Target, small ribosomal subunit protein bS6 from bacteria: MELRHYETFYLLHPDLTDEERASISEQLQEIISKKNGKTVKIDPWPLQKLAYMVKKQTQGYYVVMEYGMPSESVSEITRKLQLNEGVMKFITIKLNDKFDPEAPAKARNESAPPAETVEEALDPDQSVEKREKE

Starting minibinder: GPNPFEPVADIDVKHKDKSYHILVREDEDGSYTAIAVAEDDDLVYAYAERDGDNLVVYLYVDKDVVVRTFPLQ

Folding the sequences together gives this model.
Amino acid sequence: MELRHYETFYLLHPDLTDEERASISEQLQEIISKKNGKTVKIDPWPLQKLAYMVKKQTQGYYVVMEYGMPSESVSEITRKLQLNEGVMKFITIKLNDKFDPEAPAKARNESAPPAETVEEALDPDQSVEKREKE
Amino acid sequence: GPNPFEPVADIDVKHKDKSYHILVREDEDGSYTAIAVAEDDDLVYAYAERDGDNLVVYLYVDKDVVVRTFPLQ
């Protein structure tokens, strides 16, 4: 059974409690483990203001999950996220045909399907950071 | 009390008739995590890393990779 390298980003409803959000992550990890995969990282963000409204919400909780999994089993992750009413949106990206959790993420992404790399000039008006204060 | 979470970058990128909003966070281990959202509300893969005194952000759109570089302070 060959593991491939994936990342799944999902956006959770702002009304979910800490326990409800953790339960979603735990269920995904259990699917991954049951399918002989391995979770590398789960990175939950605190509540964020959304740039665009999603399912009538202006806020939500992003989560980034990196994992290795057999390609035929990734649909179970998709199905779990589709069936959970607390999940507003998600996307899964294959980072690499081979699971290598020690490789840098950039190198893994550069192994993705051939694409034209489009580099734009640096925009000097953009700043690295603006703090959200409220 | 202090805000425990602050993005290091909050940027807008335009590519081929679409706008993308990208948030980048520095994690406790010094690595970076990025989230990108297209103007049509789709999540889009983005990756960020430090390169010297700069933050380099990669935005993966269909078959293109859009690269933007920002000075870190």

All structures here are predicted, and every change in binding is computed from them rather than measured.

## Mutant 1: p.Arg25His

Binder Arg25 sits on strand 2, with no assignable contacts because the starting design has no reliable pose. With p.Arg25His, the binder is predicted to bind the target less readily. The mutant cannot be placed reliably either, so contacts offer no explanation. The starting design remains the parent.

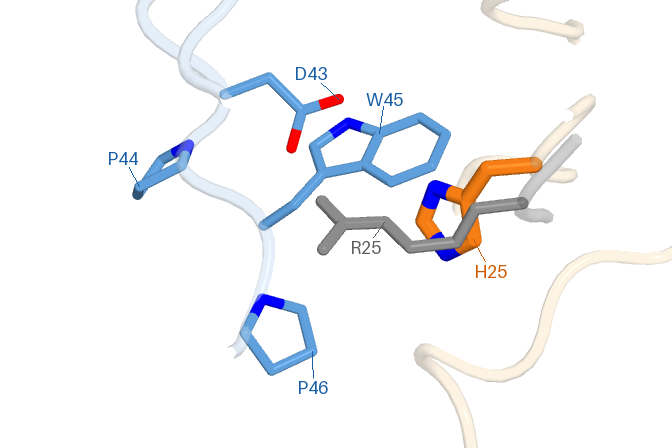
Binder edit p.Arg25His near target Asp43, Pro44, Trp45 and Pro46, with the old side chain gray, the new one orange and target residues blue. These views use one predicted model apiece and draw its polar contacts as dashes; the discussion ignores those that don't recur across predictions.

## Mutant 2: p.Phe5Ser and p.Tyr58Glu

Binder Phe5 lies in a loop and Tyr58 on strand 6, neither with known partners. In silico, the double mutant's affinity improves over the parent. A credible pose emerges, in which Glu58 forms a salt bridge with target Lys106 and Ser5 grazes target Pro46. The charge pair is a plausible contributor, but neither edit is isolated. Both carry forward.

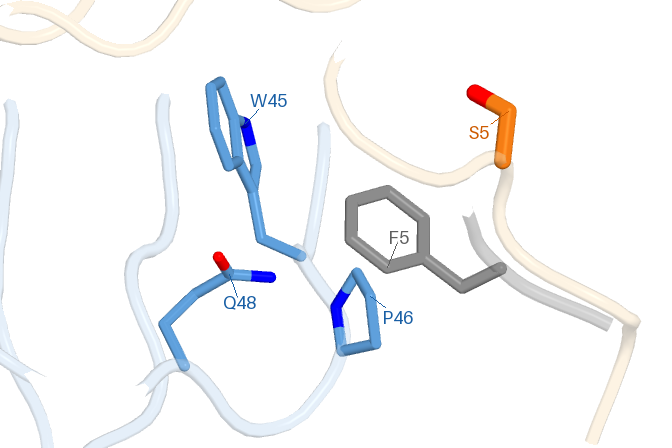
Binder edit p.Phe5Ser with target Trp45, Pro46 and Gln48.

## Mutant 3: p.Arg25Asp

In the new parent, binder Arg25 forms a salt bridge with target Asp43, hydrogen-bonds to the backbone of target Pro44 and rests against target Trp45. The p.Arg25Asp mutant is predicted to bind far less tightly than the parent. Its placement becomes uncertain, probably because a carboxylate beside target Asp43 turns attraction into repulsion. Arg25 stays.

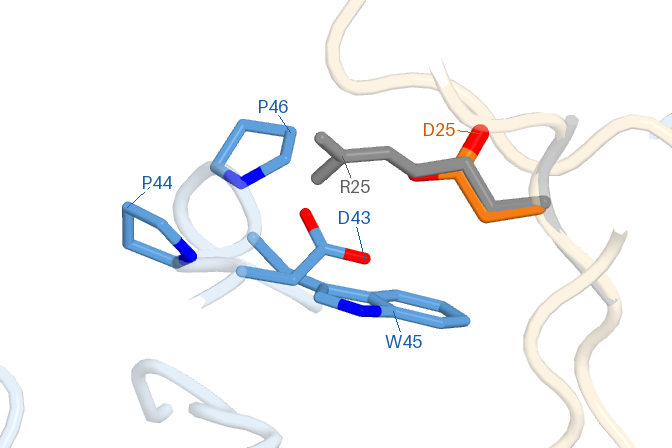
Binder edit p.Arg25Asp laid onto the parent's pose, with target Asp43, Pro44 and Trp45.

## Mutant 4: p.His21Asn

Binder His21, on strand 2, lies against target Ala51. Swap in p.His21Asn and the design ends up a much stronger predicted binder. Asn21 keeps that contact, while binder Asp10 leaves target Lys130 and binder Arg25 loses its hydrogen bond to target Pro44. The contacts do not explain the gain, though a compact amide may fit more easily than a ring. This mutant becomes the parent.

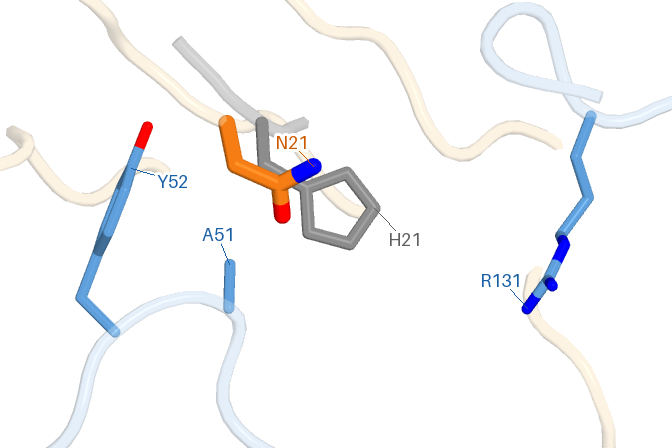
Binder edit p.His21Asn with target Ala51, Tyr52 and Arg131.

## Mutant 5: p.Tyr45Lys

Binder Tyr45, in a loop, nestles among target Phe9, Ile93, Leu95 and Ala107 and hydrogen-bonds to the Ala107 backbone. Modelled binding after p.Tyr45Lys deteriorates sharply. Lys45 retains only target Ile93, the binder shifts, and its Tyr47 and Glu58 both lose target Lys106. A flexible, charged side chain seems a poor substitute for an aromatic ring on this hydrophobic patch. The edit is dropped.

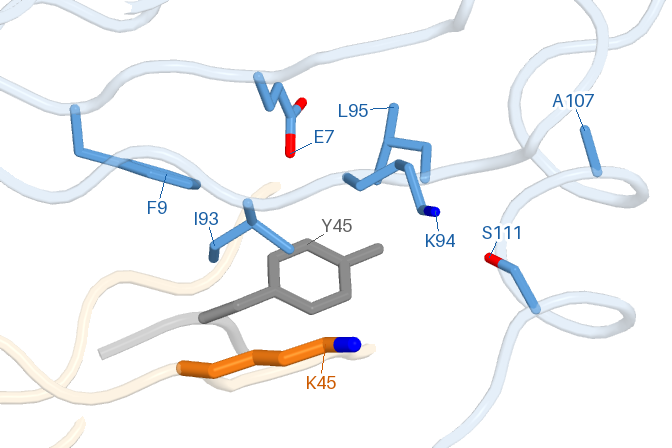
Binder edit p.Tyr45Lys with target Phe9, Ile93, Leu95 and Ala107.

## Mutant 6: p.Asp12Gln and p.Leu23His

Binder Asp12, on strand 1, forms a salt bridge with target Lys133; binder Leu23, on strand 2, leans on target Trp45 and Gln48. In the presence of both edits, predicted binding appears greatly diminished. No dependable pose remains. Losing the charge pair, putting a polar ring against tryptophan, or both could be responsible. The parent stands.

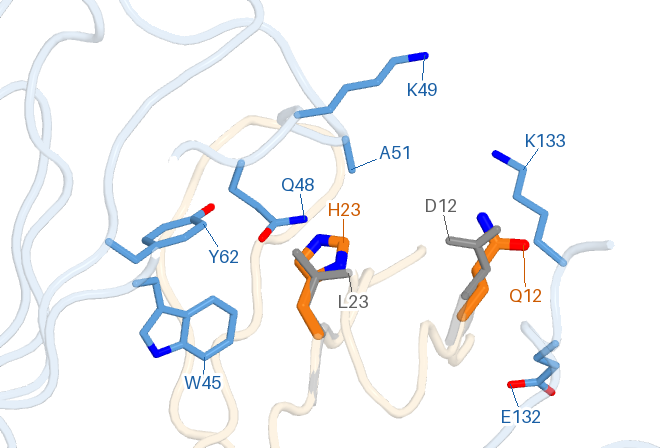
Binder edits p.Leu23His and p.Asp12Gln laid onto the parent's pose, with target Trp45, Gln48 and Lys133.

## Mutant 7: p.Leu23Asp

Binder Leu23, the neighbour of target Trp45 and Gln48, now changes alone. With p.Leu23Asp, the binder is expected to engage the target far less readily. It again lacks a trustworthy pose. Aspartate offers little nonpolar surface and is costly to strip of water, which suggests that this position needs a hydrophobic side chain. Leu23 stays.

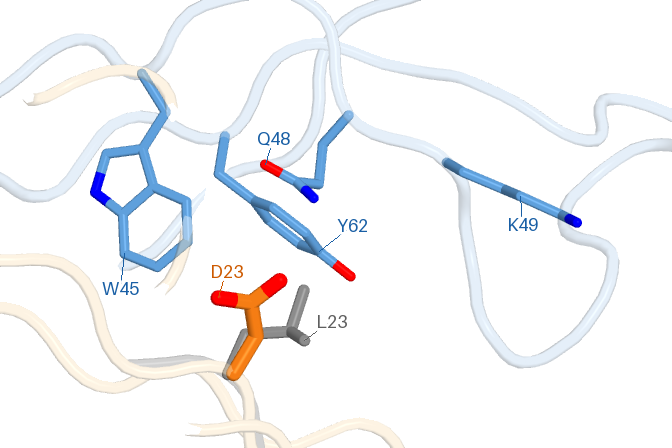
Binder edit p.Leu23Asp laid onto the parent's pose, with target Trp45, Gln48 and Tyr62.

## Mutant 8: p.Asn21Trp

Binder Asn21 touches target Ala51 from strand 2. In silico, the p.Asn21Trp mutant's affinity declines steeply relative to the parent. Its position on the target is unresolved. With asparagine outperforming both histidine and tryptophan, limited room is a reasonable inference. Asn21 is retained.

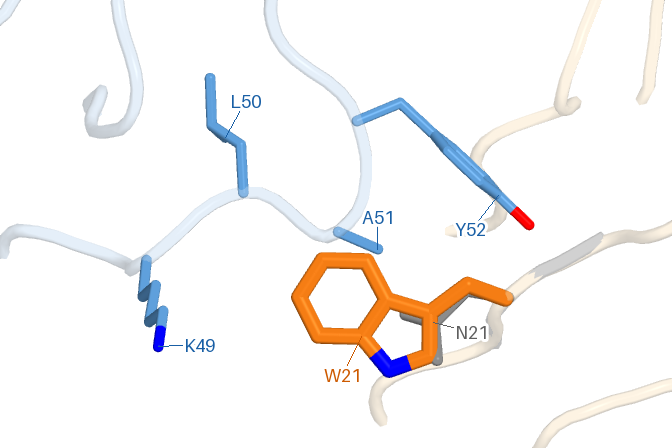
Binder edit p.Asn21Trp laid onto the parent's pose, with target Lys49, Leu50, Ala51 and Tyr52.

## Mutant 9: p.Asp41Gly

Binder Asp41, on strand 4, lies against target Lys89 and forms a salt bridge with it. The p.Asp41Gly mutant is predicted to bind far more tightly than the parent. Gly41 only brushes target Val54 and Lys89. As the pose shifts, binder Lys63 gains a backbone-to-backbone hydrogen bond with target Ala115, binder Phe70 meets target Leu122, and binder Tyr45 leaves target Leu95. Removing the side chain may give the binder room or flexibility worth more than the salt bridge. Gly41 carries forward.

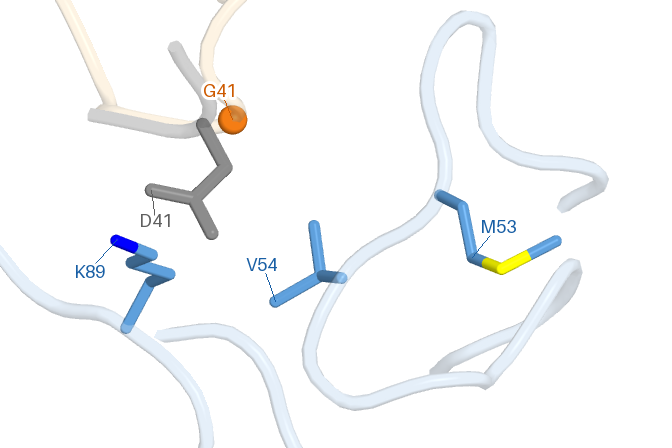
Binder edit p.Asp41Gly with target Met53, Val54 and Lys89.

## Mutant 10: p.Arg25His

In this parent, binder Arg25 pairs with target Asp43 and rests on target Trp45. Swap in p.Arg25His and the design ends up a weaker predicted binder. His25 keeps the tryptophan contact but not the salt bridge, a likely cost of being shorter and mostly neutral. The binder moves: its Tyr45 regains target Leu95, while its Lys63, Val65 and Phe70 lose target Ala115, Pro114 and Leu122, respectively. The parent is kept.

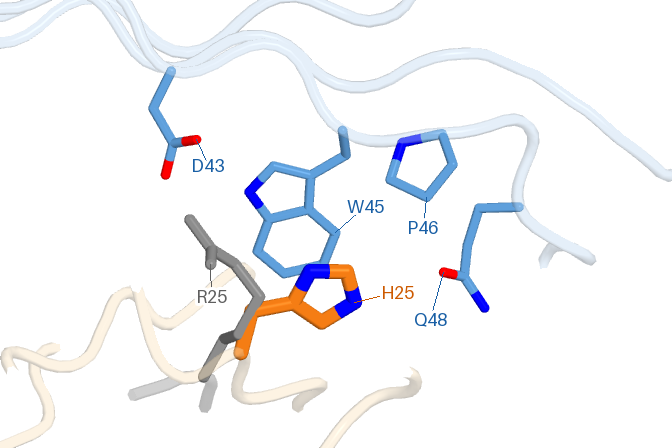
Binder edit p.Arg25His with target Asp43, Trp45, Pro46 and Gln48.

## Mutant 11: p.Arg25Ala

This edit trims binder Arg25, the partner of target Asp43 and Trp45, to a methyl group. Computed binding after p.Arg25Ala deteriorates. Ala25 still touches the tryptophan but cannot form a salt bridge. In the altered pose, binder Tyr45 reaches target Leu95, while binder Leu23, Lys63 and Val65 lose target Gln48, Ala115 and Pro114. Histidine, aspartate and alanine together point to a preference for positive charge here. Arg25 stays.

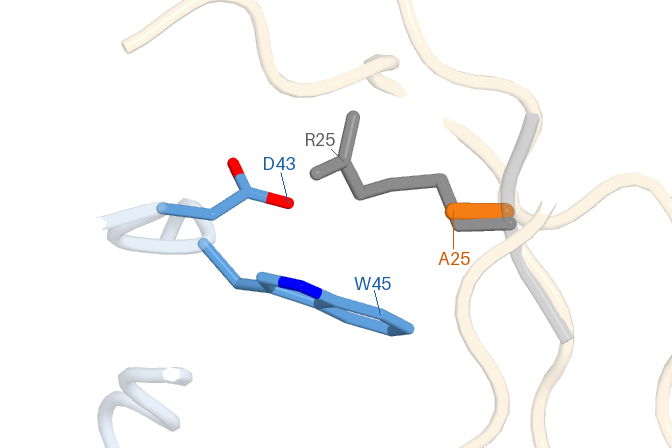
Binder edit p.Arg25Ala with target Asp43 and Trp45.

## Mutant 12: p.Val67Thr

Binder Val67, on strand 7, sits against target Glu119. In the presence of p.Val67Thr, predicted binding appears essentially unaffected. Thr67 makes only glancing contact with target Val118. Threonine preserves valine's branched shape, and the original contact probably contributes little. The edit is not carried forward.

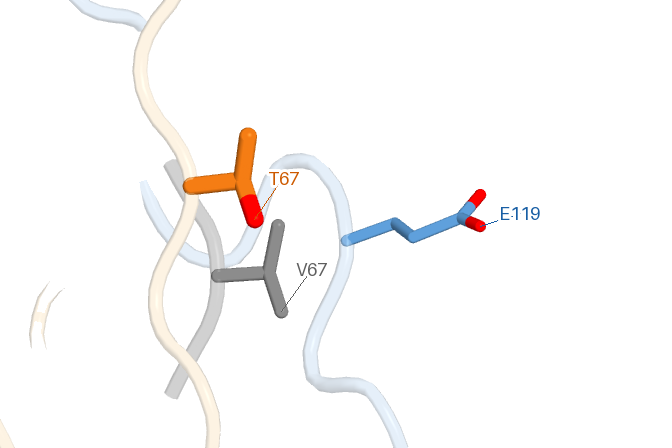
Binder edit p.Val67Thr with target Glu119.

## Mutant 13: p.Arg25His and p.Gly41Tyr

Binder Arg25 engages target Asp43 and Trp45, while binder Gly41 skims target Val54 and Lys89. With both edits, the binder is predicted to bind far less readily. His25 keeps only target Trp45, and Tyr41 presses against target Val54. The pose changes, separating binder Leu43 from target Tyr62 and binder Tyr45 from target Ala107. Since p.Arg25His alone costs less on this parent, tyrosine probably adds a penalty through its bulk. Neither edit is kept.

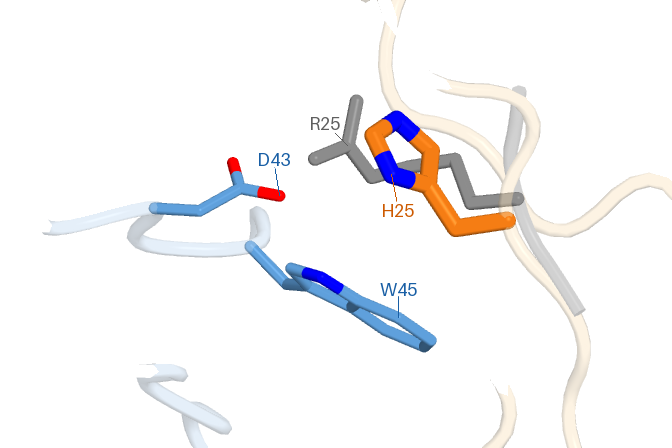
Binder edit p.Arg25His with target Asp43 and Trp45.

## Mutant 14: p.Leu43Pro and p.Arg68Ile

Binder Leu43, on strand 4, contacts target Phe9, Tyr62, Lys89, Phe90 and Ile91; binder Arg68, on strand 7, just reaches target Glu120. In silico, the double mutant's affinity falls far below the parent's. Pro43 loses target Tyr62, and Ile68 meets target Leu122. The binder resettles, gaining contacts such as its Val37 with target Tyr62, but its Ile35, Tyr45 and Lys63 lose target Val64, Phe9 and Ala115. Proline lacks a backbone NH and may distort the strand, although the edits' effects cannot be separated. Both are dropped.

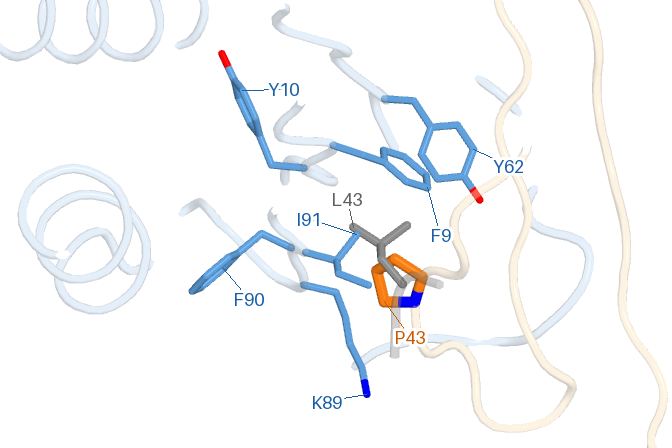
Binder edit p.Leu43Pro with target Phe9, Tyr62, Lys89, Phe90 and Ile91.

## Mutant 15: p.Glu39Phe and p.Asp64Met

Binder Glu39, in a loop, rests on target Tyr52; binder Asp64, on strand 7, grazes target Pro114 and Ala115. Modelled binding after the two edits deteriorates. Phe39 keeps target Tyr52, Met64 brushes target Val118, and binder Tyr45 gains target Leu95. The contacts give no clear reason for the decline. The parent stands.

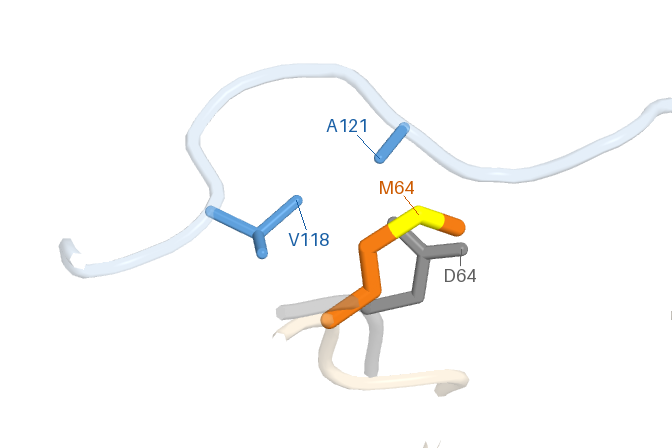
Binder edit p.Asp64Met with target Val118 and Ala121, the parent laid onto the mutant's pose.

## Mutant 16: p.Glu58Trp and p.Asp64Leu

Binder Glu58 holds the salt bridge to target Lys106, and binder Asp64 lightly touches target Pro114 and Ala115. In the presence of both edits, predicted binding appears diminished. Neither new side chain finds a lasting partner. In a shifted pose, binder Tyr45 loses target Ala107, and binder Tyr47 trades target Ala105 for a hydrogen bond to the target Lys106 backbone. The missing charge pair may matter, but so may Asp64, which mutant 15 also replaces. Neither edit is kept.

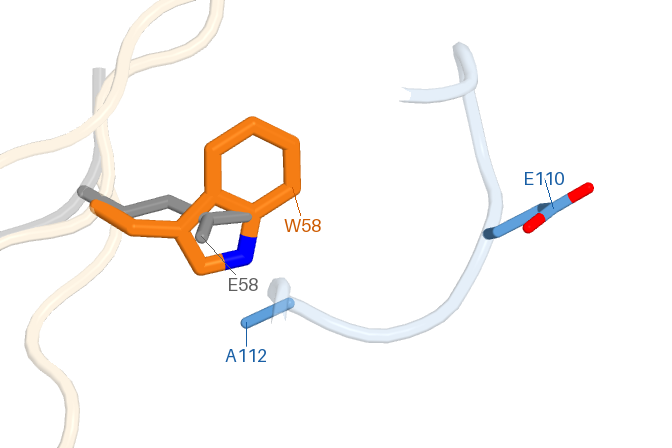
Binder edit p.Glu58Trp with target Glu110 and Ala112, the parent laid onto the mutant's pose.

## Mutant 17: p.Ile35Val

Binder Ile35, on strand 3, sits among target Phe9, Trp45, Tyr62 and Val64. With p.Ile35Val, the binder is predicted to bind much as before. Val35 loses target Val64 but keeps the aromatic partners, which may be enough. Binder Thr33 gains a hydrogen bond to target Asp43, while binder Val37, Leu43 and Phe70 lose target Tyr52, Tyr62 and Leu122. The parent keeps Ile35.

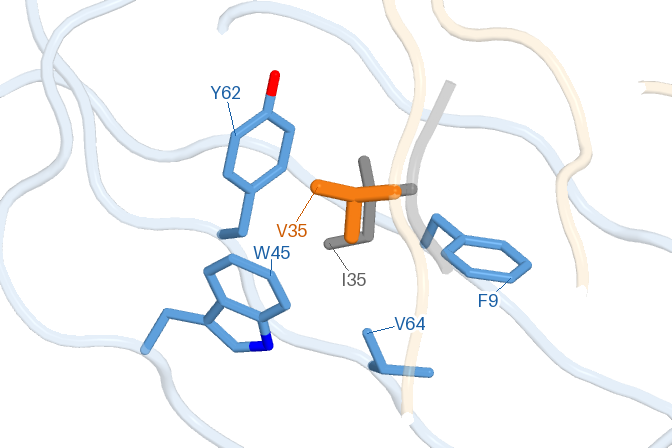
Binder edit p.Ile35Val with target Phe9, Trp45, Tyr62 and Val64.

## Mutant 18: p.Tyr60Asp

Binder Tyr60, on strand 6, makes only marginal contact with target Lys106. In silico, the p.Tyr60Asp mutant's affinity declines sharply. Asp60 has no stable target partner, and the binder moves: its Thr33 hydrogen-bonds to target Lys106, its Asp27 loses a salt bridge with target Lys41, and its Tyr45 loses target Ala107. The ring may act indirectly, supporting the binder's sheet or neighbouring side chains. Tyr60 stays.

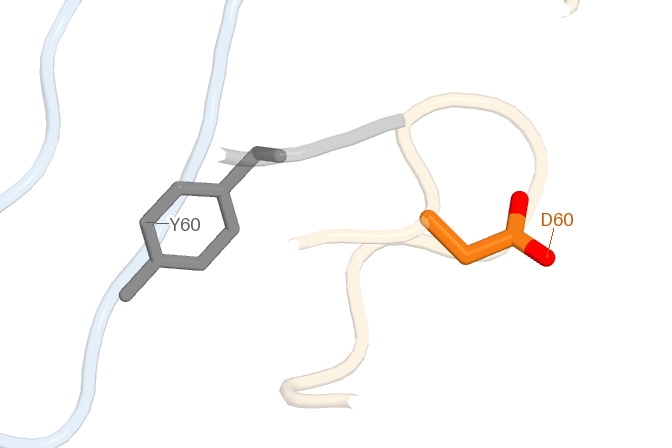
Binder edit p.Tyr60Asp, the parent laid onto the mutant's pose, with no target residue near enough to draw.

## Mutant 19: p.Val66Asp

Binder Val66, on strand 7, has no persistent target contact. The p.Val66Asp mutant is predicted to bind about as tightly as the parent. Asp66 finds no partner either. The pose shifts, bringing binder Tyr45 to target Leu95 and parting binder Lys63, Val65 and Phe70 from target Ala115, Pro114 and Leu122. These lost contacts therefore seem dispensable, and unlikely by themselves to explain mutants 9 and 10. The parent is unchanged.

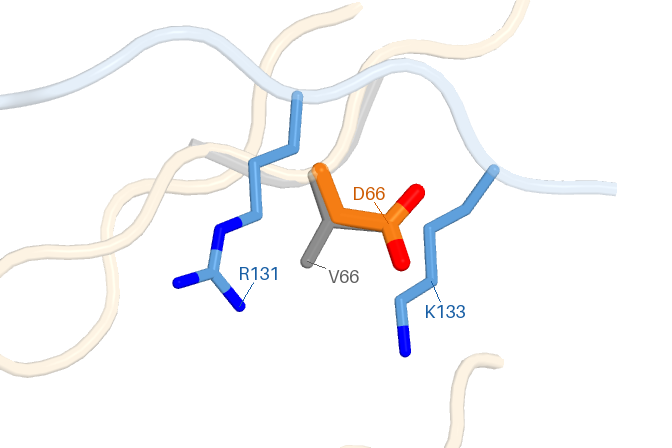
Binder edit p.Val66Asp with target Arg131 and Lys133, the parent laid onto the mutant's pose.

## The resulting design

Mutant 9 is the best overall, carrying p.Phe5Ser, p.His21Asn, p.Asp41Gly and p.Tyr58Glu. It is predicted to bind far better than the start, with a confidently modelled interface.

Its sequence: GPNPSEPVADIDVKHKDKSYNILVREDEDGSYTAIAVAEDGDLVYAYAERDGDNLVVELYVDKDVVVRTFPLQ

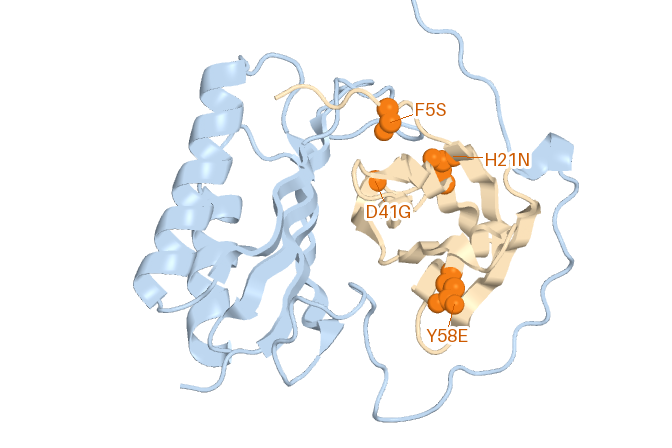
The whole final complex, with the target pale blue, the binder pale orange and side chains that differ from the start as orange spheres.

## What this target wants

The predictions favor a hydrophobic binder face over target Phe9, Trp45, Tyr62, Ile91 and Ile93. Binder Leu23 and Tyr45 have the clearest support, with tyrosine supplying both a ring and a hydrogen bond. Position 35 accepts isoleucine or valine. Leu43 lies centrally, though it is only changed alongside another edit.

Around that face, the predictions favor complementary charges, above all binder Arg25 opposite target Asp43. Binder Glu58 opposite target Lys106 is plausible but never isolated, and binder Asp10, Asp27 and Asp42 form untested salt bridges with target Arg131, Lys41 and Lys89. Small residues do best at binder positions 21 and 41, asparagine and glycine respectively, even at the price of a salt bridge at 41. Binder Tyr60 is worth keeping despite its slight contact, while positions 66 and 67 tolerate the polar residues tried.

On the binder, the predictions argue against bulk at 21 or 41, aspartate at 23, 25 or 60, and lysine at 45. Less certainly, since the evidence comes from paired edits, they also disfavor proline at 43 and hydrophobic replacements for the acidic residues at 39, 58 and 64.